Student: Which surface does the binder cover on this target, an ATP-binding protein from Rhodococcus?

Target: MLTDSNGTASFASGGIFFRGVRADPAYISDLRRAVRQWLEQLDVDDDRKHDVVLASYEALANAVEHAYDPGDASASLDFEATYLPLDHVLEVRVADHGCWHDADGSPSSRGHGLALIRGLATDVVITPSPQGTHVTIHWSL

Starting binder: SDEKLLFIMSFIVDNIDSISEEQARFYISQLVSRIESAGDVRAYPDFDPDKLRELVEDFRKTEDLEKAIEIIREILRSQ

The two are predicted to dock like this:
């Protein structure tokens, strides 16, 4: 089990999990590298591995910038990537505990990040709630 | 795939004025890594292999964002 950076990480061929990770660009970079390392262990097409890394980065970056005020020390994210080989599915979940005010109602910059994710993934579901926003990204392999 | 590569290139160019330099460098680095991991640029038959090679080699050597974007625009124009 890999742990560090104010969160708990778990690393296995079936999944990689980070809970309570500080919503900080530096930790997002470390998480991205760990996800790439985990993907290298999987029998998944390299093109798809690249899709997962890029989409995961965008989902995390959007959560950092969108869900919290800049510099909020209490801001944290949950990240999970799961590989289900029998179902031929790879899934990424990103959860924040903030409030996404401008997902579709804002003229602002967040639209291009979601469009990128939708172009890279089979399906994307965004579930906002009073307790935070949950982004789920699926790939049919 | 050719389709995915085209999508990423188009996304970068279409959004270049609205994304930060750090984001643009990351997107281009991921594009370049994807091309490199194929091992042979001929894995992308819809694209000019010399131009794909130029993009990869130039960006790895210089990390010049403006030049990388120019090469990407040239690639897209031949599509």
């Amino acid at each position: 089990m890999l742990t560090d950076s104010n969160g708990t990480a778990s690393f296995a061929s079936g999944g990689i999990f980070f809970r309570g990770v500080r919503a900080d660009p530096a930790y997002i970079s470390d998480l991205r590298r760990a996800v790439r390392q985990w993907l290298e262990q999987l029998d998944v097409d390299d093109d798809r591995k690249h899709d997962v890394v890029l989409a995961s980065y965008e989902a995390l970056a959007n959560a950092v910038e969108h869900a919290y005020d800049p510099g909020d020390a209490s801001a944290s994210l949950d990240f999970e990537a799961t590989y289900l080989p029998l179902d031929h599915v790879l899934e990424v979940r990103v959860a924040d505990h903030g409030c996404w005010h401008d997902a579709d109602g804002s003229p602002s910059s967040r639209g291009h990040g979601l469009a990128l994710i939708r172009g890279l993934a089979t399906d994307v579901v965004i579930t906002p709630s009073p307790q935070g926003t949950h982004v789920t990204i699926h790939w049919s392999l | 795939s050719d389709e995915k590569l085209l999508f990423i290139m188009s996304f970068i160019v279409d959004n270049i004025d609205s994304i930060s330099e750090e984001q643009a460098r990351f997107y281009i680095s991921q594009l370049v890594s994807r091309i490199e991991s194929a091992g042979d640029v001929r894995a992308y038959p819809d694209f000019d292999p010399d131009k794909l090679r130029e993009l990869v080699e130039d960006f790895r050597k210089t990390e010049d964002l403006e030049k990388a974007i120019e090469i990407i625009r040239e690639i897209l124009r031949s599509q």

Tutor: A largely helical face, with an acidic patch at Asp47 and Asp51, a hydrophobic stretch of Leu54, Leu116 and Leu120, and Tyr57 and Glu58 alongside. The binder's first helix lays Phe7, Ile8 and Phe11 against it, and its second adds Phe26 and Tyr27. Binder Lys4 and Arg34 form salt bridges to the acidic patch. All structures and binding effects here come from prediction, not measurement.

Student: What happens if the binder takes Ser1→Glu/Phe11→Met/Ser33→Asp/Arg34→Asn?

Tutor: That is predicted to be very damaging, and no reliable pose emerges. Phe11 ordinarily rests on target His112 and Leu116, while Arg34 pairs with both aspartates. Removing that positive charge while adding two acids plausibly hurts near an acidic patch.

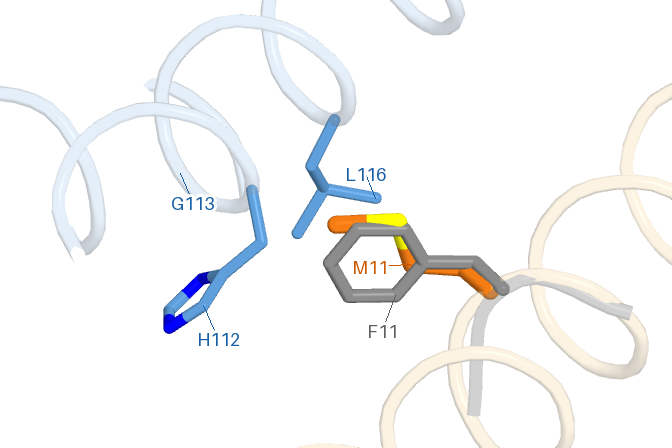
Phe11→Met overlaid on the earlier pose near target His112 and Leu116, with the old side chain gray, the new orange and target residues blue. Only one of the repeated predictions is pictured each time, with dashes for its possible hydrogen bonds; the text counts only contacts that most of the models share.

Student: And Ile8→Thr/Ser18→Phe/Phe26→Leu/Tyr27→Asp?

Tutor: Computed binding goes down sharply, with no dependable pose. Threonine offers target Leu120 less hydrophobic surface than Ile8 does, and aspartate would put a negative charge where Tyr27 hydrogen-bonds to target Glu58. Either could contribute.

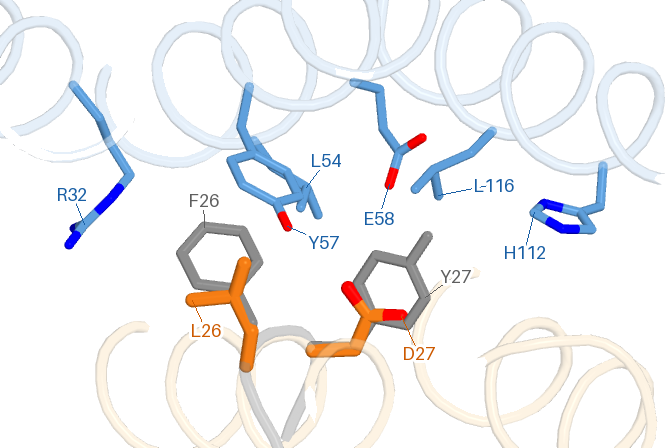
Tyr27→Asp/Phe26→Leu overlaid on the earlier pose, with target Leu54, Tyr57 and Glu58.

Student: How about Ile19→Leu/Tyr27→Phe/Tyr44→Trp?

Tutor: This mutant is expected to be a much weaker binder. Phe27 still lies against target Leu54 and Leu116, but has no hydroxyl for Glu58, which may matter. Leu19 only grazes target His112, Trp44 finds no lasting partner, and two hydrogen bonds involving the binder's Ser1 and Arg34 with target Asp47 disappear.

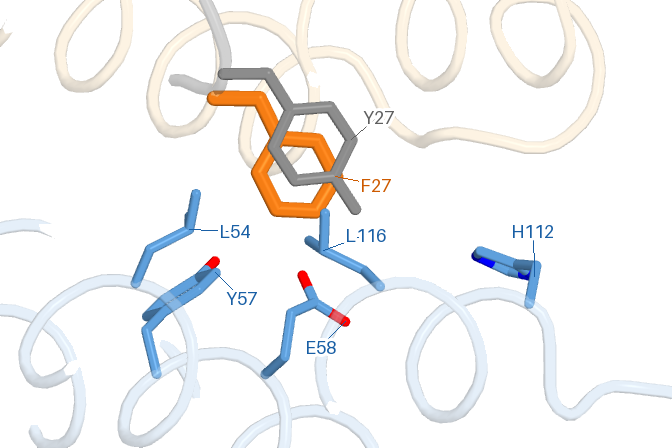
Tyr27→Phe among target Leu54, Tyr57, Glu58 and Leu116.

Student: What of Lys4→Gln/Phe26→Met/Ser33→Gln/Arg34→Asn?

Tutor: It is predicted to destabilize the complex severely, leaving the binder's placement uncertain. Both positive side chains facing target Asp51 become neutral amides, which can hydrogen-bond but cannot form salt bridges. That is a likely cause, though none is isolated.

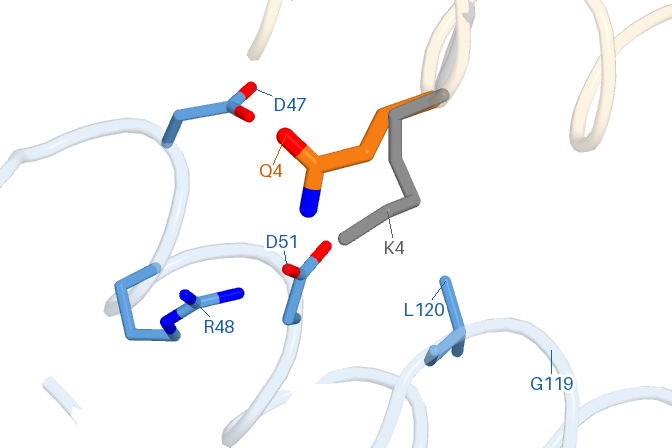
Lys4→Gln overlaid on the earlier pose, near target Asp47, Asp51 and Leu120.

Student: Suppose we take Ser1→His/Lys4→Trp/Tyr27→Thr/Arg34→Tyr.

Tutor: Computed binding falls steeply, and there is no trustworthy pose. Aromatic rings replace the same two charges, and threonine is probably too short to reach target Glu58 as Tyr27 does.

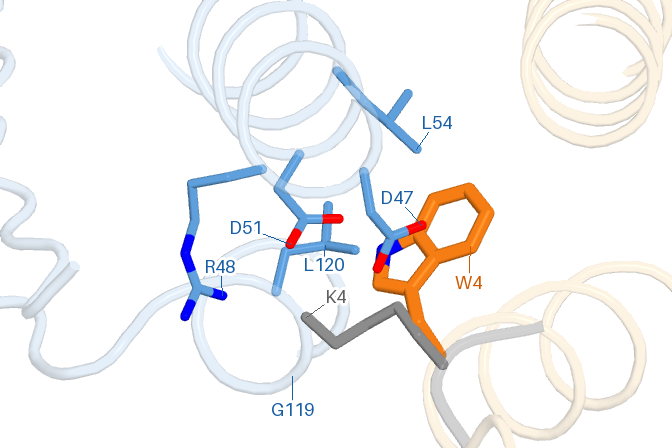
Lys4→Trp overlaid on the earlier pose, beside target Asp51, Leu54 and Leu120.

Student: Then Tyr27→Met/Ser33→His/Ser37→Leu?

Tutor: Highly damaging in the prediction, again without a credible pose. Lys4 and Arg34 remain, so those charges alone seem insufficient. The substitutions remove the hydroxyls that bond Tyr27 to target Glu58 and Ser37 to target His50.

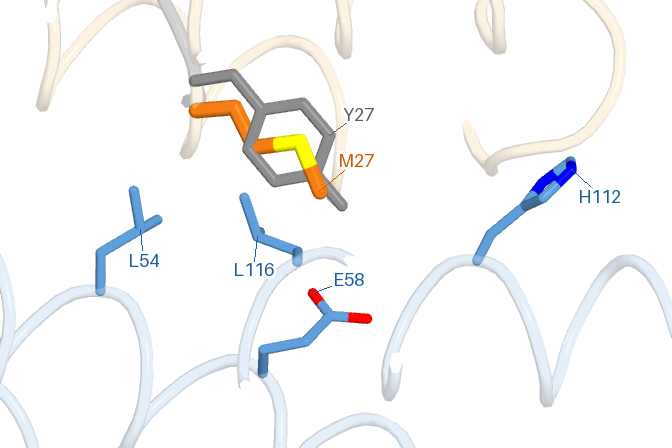
Tyr27→Met near target Leu54, Glu58 and Leu116.

Student: What does Phe7→Gly/Ile8→Gly/Tyr27→Trp/Arg34→Ser do?

Tutor: A far weaker binder is expected, and its position is unresolved. The glycines strip away side chains that cover target Leu116 and Leu120, and may loosen the helix too. Arg34's salt bridges go as well.

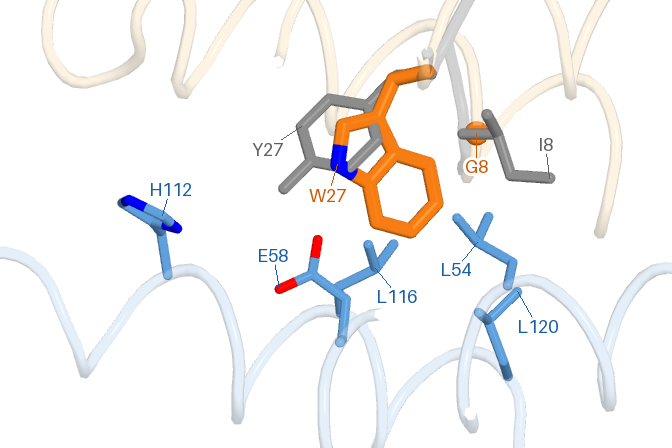
Tyr27→Trp/Ile8→Gly overlaid on the earlier pose, with target Leu54, Glu58, Leu116 and Leu120.

Student: And Phe11→Tyr/Ser33→Leu/Arg34→Lys?

Tutor: Computed binding goes down. Lys34 preserves both salt bridges, and Tyr11 hydrogen-bonds to the backbone of target Gly113. However, binder residues 11 and 19 lose their packing on target His112, and Phe7 leaves Leu120, which may outweigh the new bond.

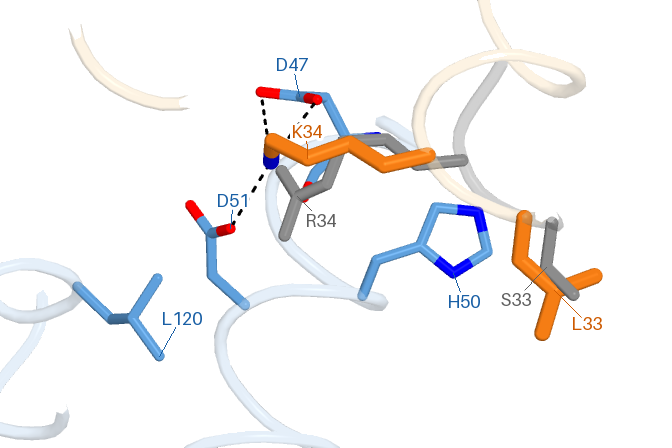
Arg34→Lys/Ser33→Leu beside target Asp47, His50 and Asp51.

Student: How does Lys4→Val/Tyr27→Phe/Arg34→Phe fare?

Tutor: It is predicted to be severely damaging, with no settled pose. All three new side chains are nonpolar, so target Asp47, Asp51 and Glu58 would lose polar partners together. Burying unpaired carboxylates is generally costly.

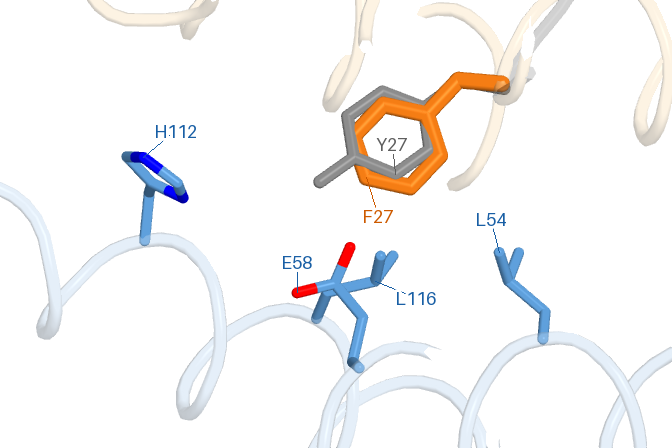
Tyr27→Phe overlaid on the earlier pose, near target Leu54, Glu58 and Leu116.

Student: What about Phe7→Trp/Tyr27→Val/Gln30→Glu?

Tutor: This is predicted to destabilize the complex. Trp7 gains target Ala115 but gives up Leu120, and Glu30 forms a salt bridge with target Arg36. Val27 hardly reaches the residues tyrosine covered and cannot hydrogen-bond to Glu58, perhaps the greater loss.

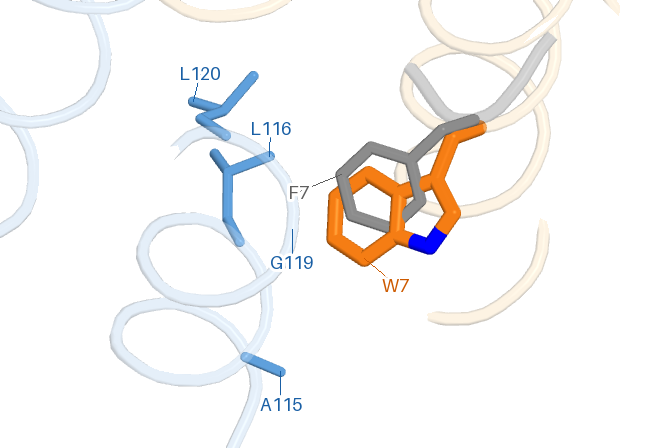
Phe7→Trp with target Ala115, Leu116, Gly119 and Leu120.

Student: And Gln23→His/Tyr27→Gln/Ser29→Glu/Ser33→Asp?

Tutor: The mutant is expected to be a stronger binder, and it replaces the starting design as the incumbent. Gln27 gives up tyrosine's packing but keeps the hydrogen bond to target Glu58. His23 adds a second one and leans on target Tyr57, which Gln23 only brushed. Glu29 pairs with target Arg32, and Lys4 now also reaches Asp47, while Asp33 makes little contact. Satisfying Glu58 may thus matter more than a ring at position 27, though the four substitutions share the credit.

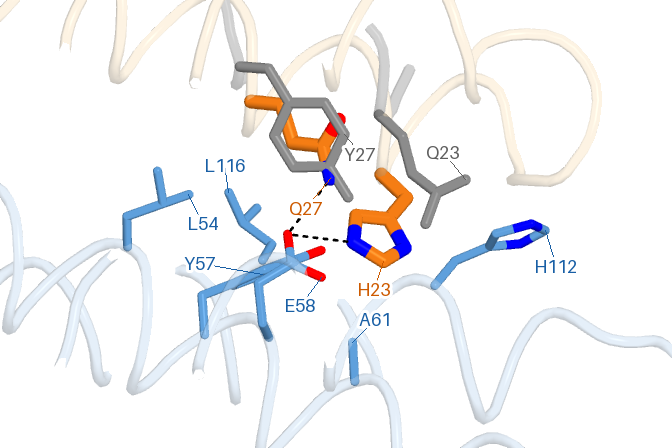
Tyr27→Gln/Gln23→His near target Leu54, Tyr57 and Glu58.

Student: From that incumbent, what about His23→Leu/Gln27→Pro/Arg34→Glu?

Tutor: Computed binding drops drastically, and no convincing pose remains. Both hydrogen-bond donors to target Glu58 are removed, proline tends to break helices, and Glu34 would face two target aspartates with a like charge.

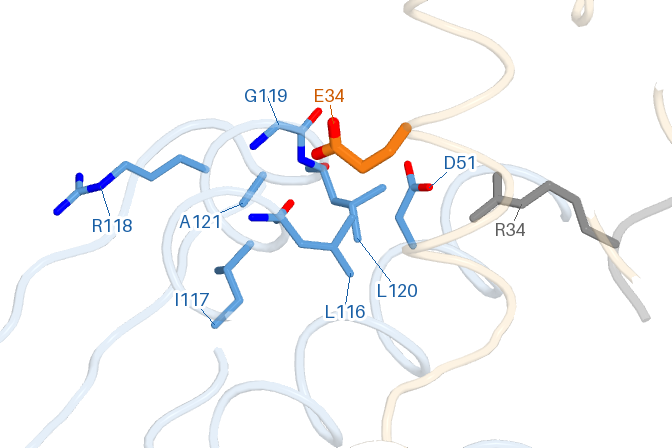
Arg34→Glu overlaid on the earlier pose, with target Asp51, Leu116 and Leu120.

Student: What comes of Met9→Ile/Phe26→Met/Gln30→Leu?

Tutor: It is predicted to be advantageous, so all three join the new incumbent. Gln30 packed only against target Leu54, whereas Leu30 also meets Val53 and Arg32. Met26 keeps Arg32 and Tyr57 but releases Leu54, which binder Ile8 now touches. Binder Ser18 and His23 also gain target His112 and Ala61, respectively. Better hydrophobic fit is a reasonable inference; position 9 has no lasting target contact either way.

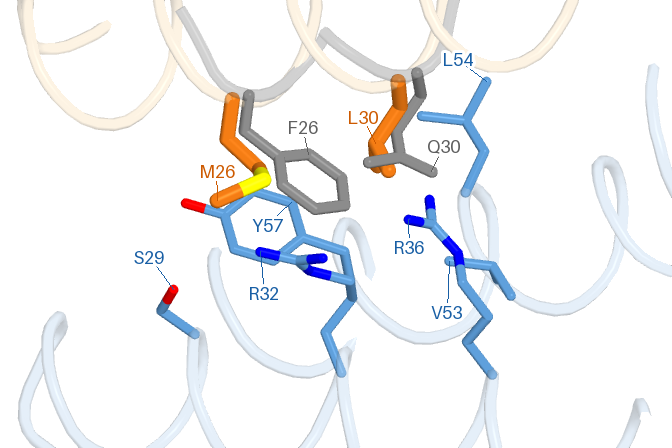
Phe26→Met/Gln30→Leu among target Arg32, Val53, Leu54 and Tyr57.

Student: And Lys4→Tyr/Glu29→Arg/Asp33→Gln on top of that?

Tutor: A much weaker binder is expected, in a different pose. Tyr4 lands by target Pro25, Tyr57, Ala61 and Glu65, away from lysine's aspartates. The incumbent's Asp33 now pairs with target Arg36, and Gln33 loses that link. Arg29 finds no steady partner, possibly repelled by the target's arginines.

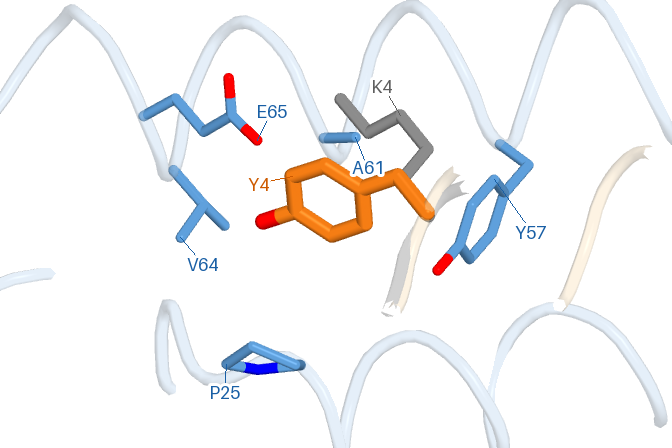
Lys4→Tyr near target Pro25, Tyr57 and Glu65, with the old binder laid onto the new pose.

Student: What about Lys4→Ile/Phe11→Tyr/Arg34→Lys?

Tutor: It is predicted to be tolerated, with essentially no change, so the incumbent stays. Lys34 keeps both salt bridges, and Tyr11 covers target Ala115 and Leu116 just as phenylalanine does. Ile4 makes only glancing contacts, but binder Ser1 and Tyr44 gain hydrogen bonds to target Asp47, perhaps compensating. Lys4 appears dispensable in this setting.

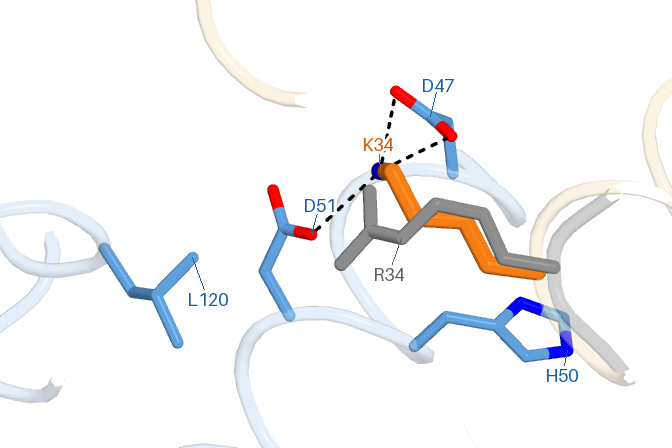
Arg34→Lys beside target Asp47, His50 and Asp51.

Student: And Lys4→Met/Ser18→Asn/Glu22→Tyr/Arg34→Glu?

Tutor: The prediction is a greatly destabilized complex without a reliable pose. Here Lys4 goes while position 34 turns negative, probably repelling the acidic patch. Changing Ser18 and Glu22, which touch target His112 and Pro25, could also contribute.

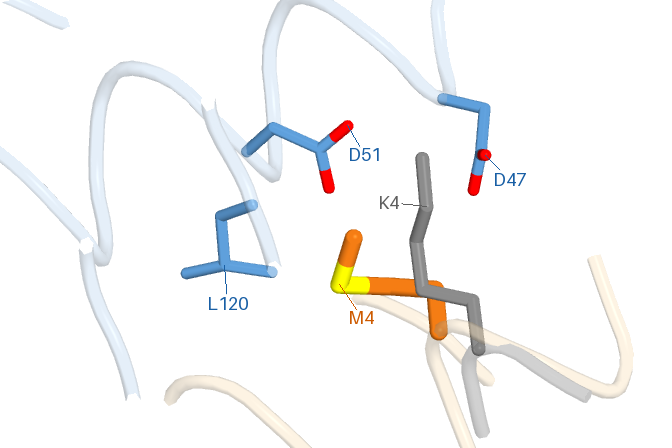
Lys4→Met overlaid on the earlier pose, near target Asp47, Asp51 and Leu120.

Student: Which design comes out best overall?

Tutor: The incumbent, carrying Met9→Ile/Gln23→His/Phe26→Met/Tyr27→Gln/Ser29→Glu/Gln30→Leu/Ser33→Asp. Its interface is confidently modelled, and it is expected to bind far more strongly than the starting design.

Final binder: SDEKLLFIISFIVDNIDSISEEHARMQIELLVDRIESAGDVRAYPDFDPDKLRELVEDFRKTEDLEKAIEIIREILRSQ

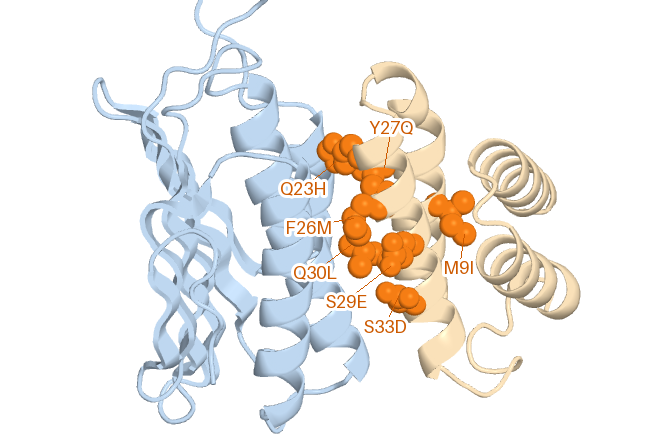
The whole final complex, with the target pale blue, the binder pale orange and side chains that differ from the start as orange spheres.

Student: So what does this target want from a binder?

Tutor: The predictions favor a positive side chain, arginine or lysine, at binder position 34 for target Asp47 and Asp51, supported by Lys4, which seems more replaceable. They favor hydrogen-bond donors at 23 and 27 for target Glu58, with His23 also reaching Glu65. Hydrophobic side chains suit binder positions 7, 8 and 11, over the target's Leu116 and Leu120, and 26 and 30, over its Val53, Leu54 and Tyr57. At the edge, binder Ser37 bonds to target His50, and an acid at 33 complements target Arg36.

They disfavor neutral or acidic residues at 34, losing the hydrogen bond from 27, and glycine or proline within the contact helices. Since substitutions always come in groups, each preference is an inference from the pattern.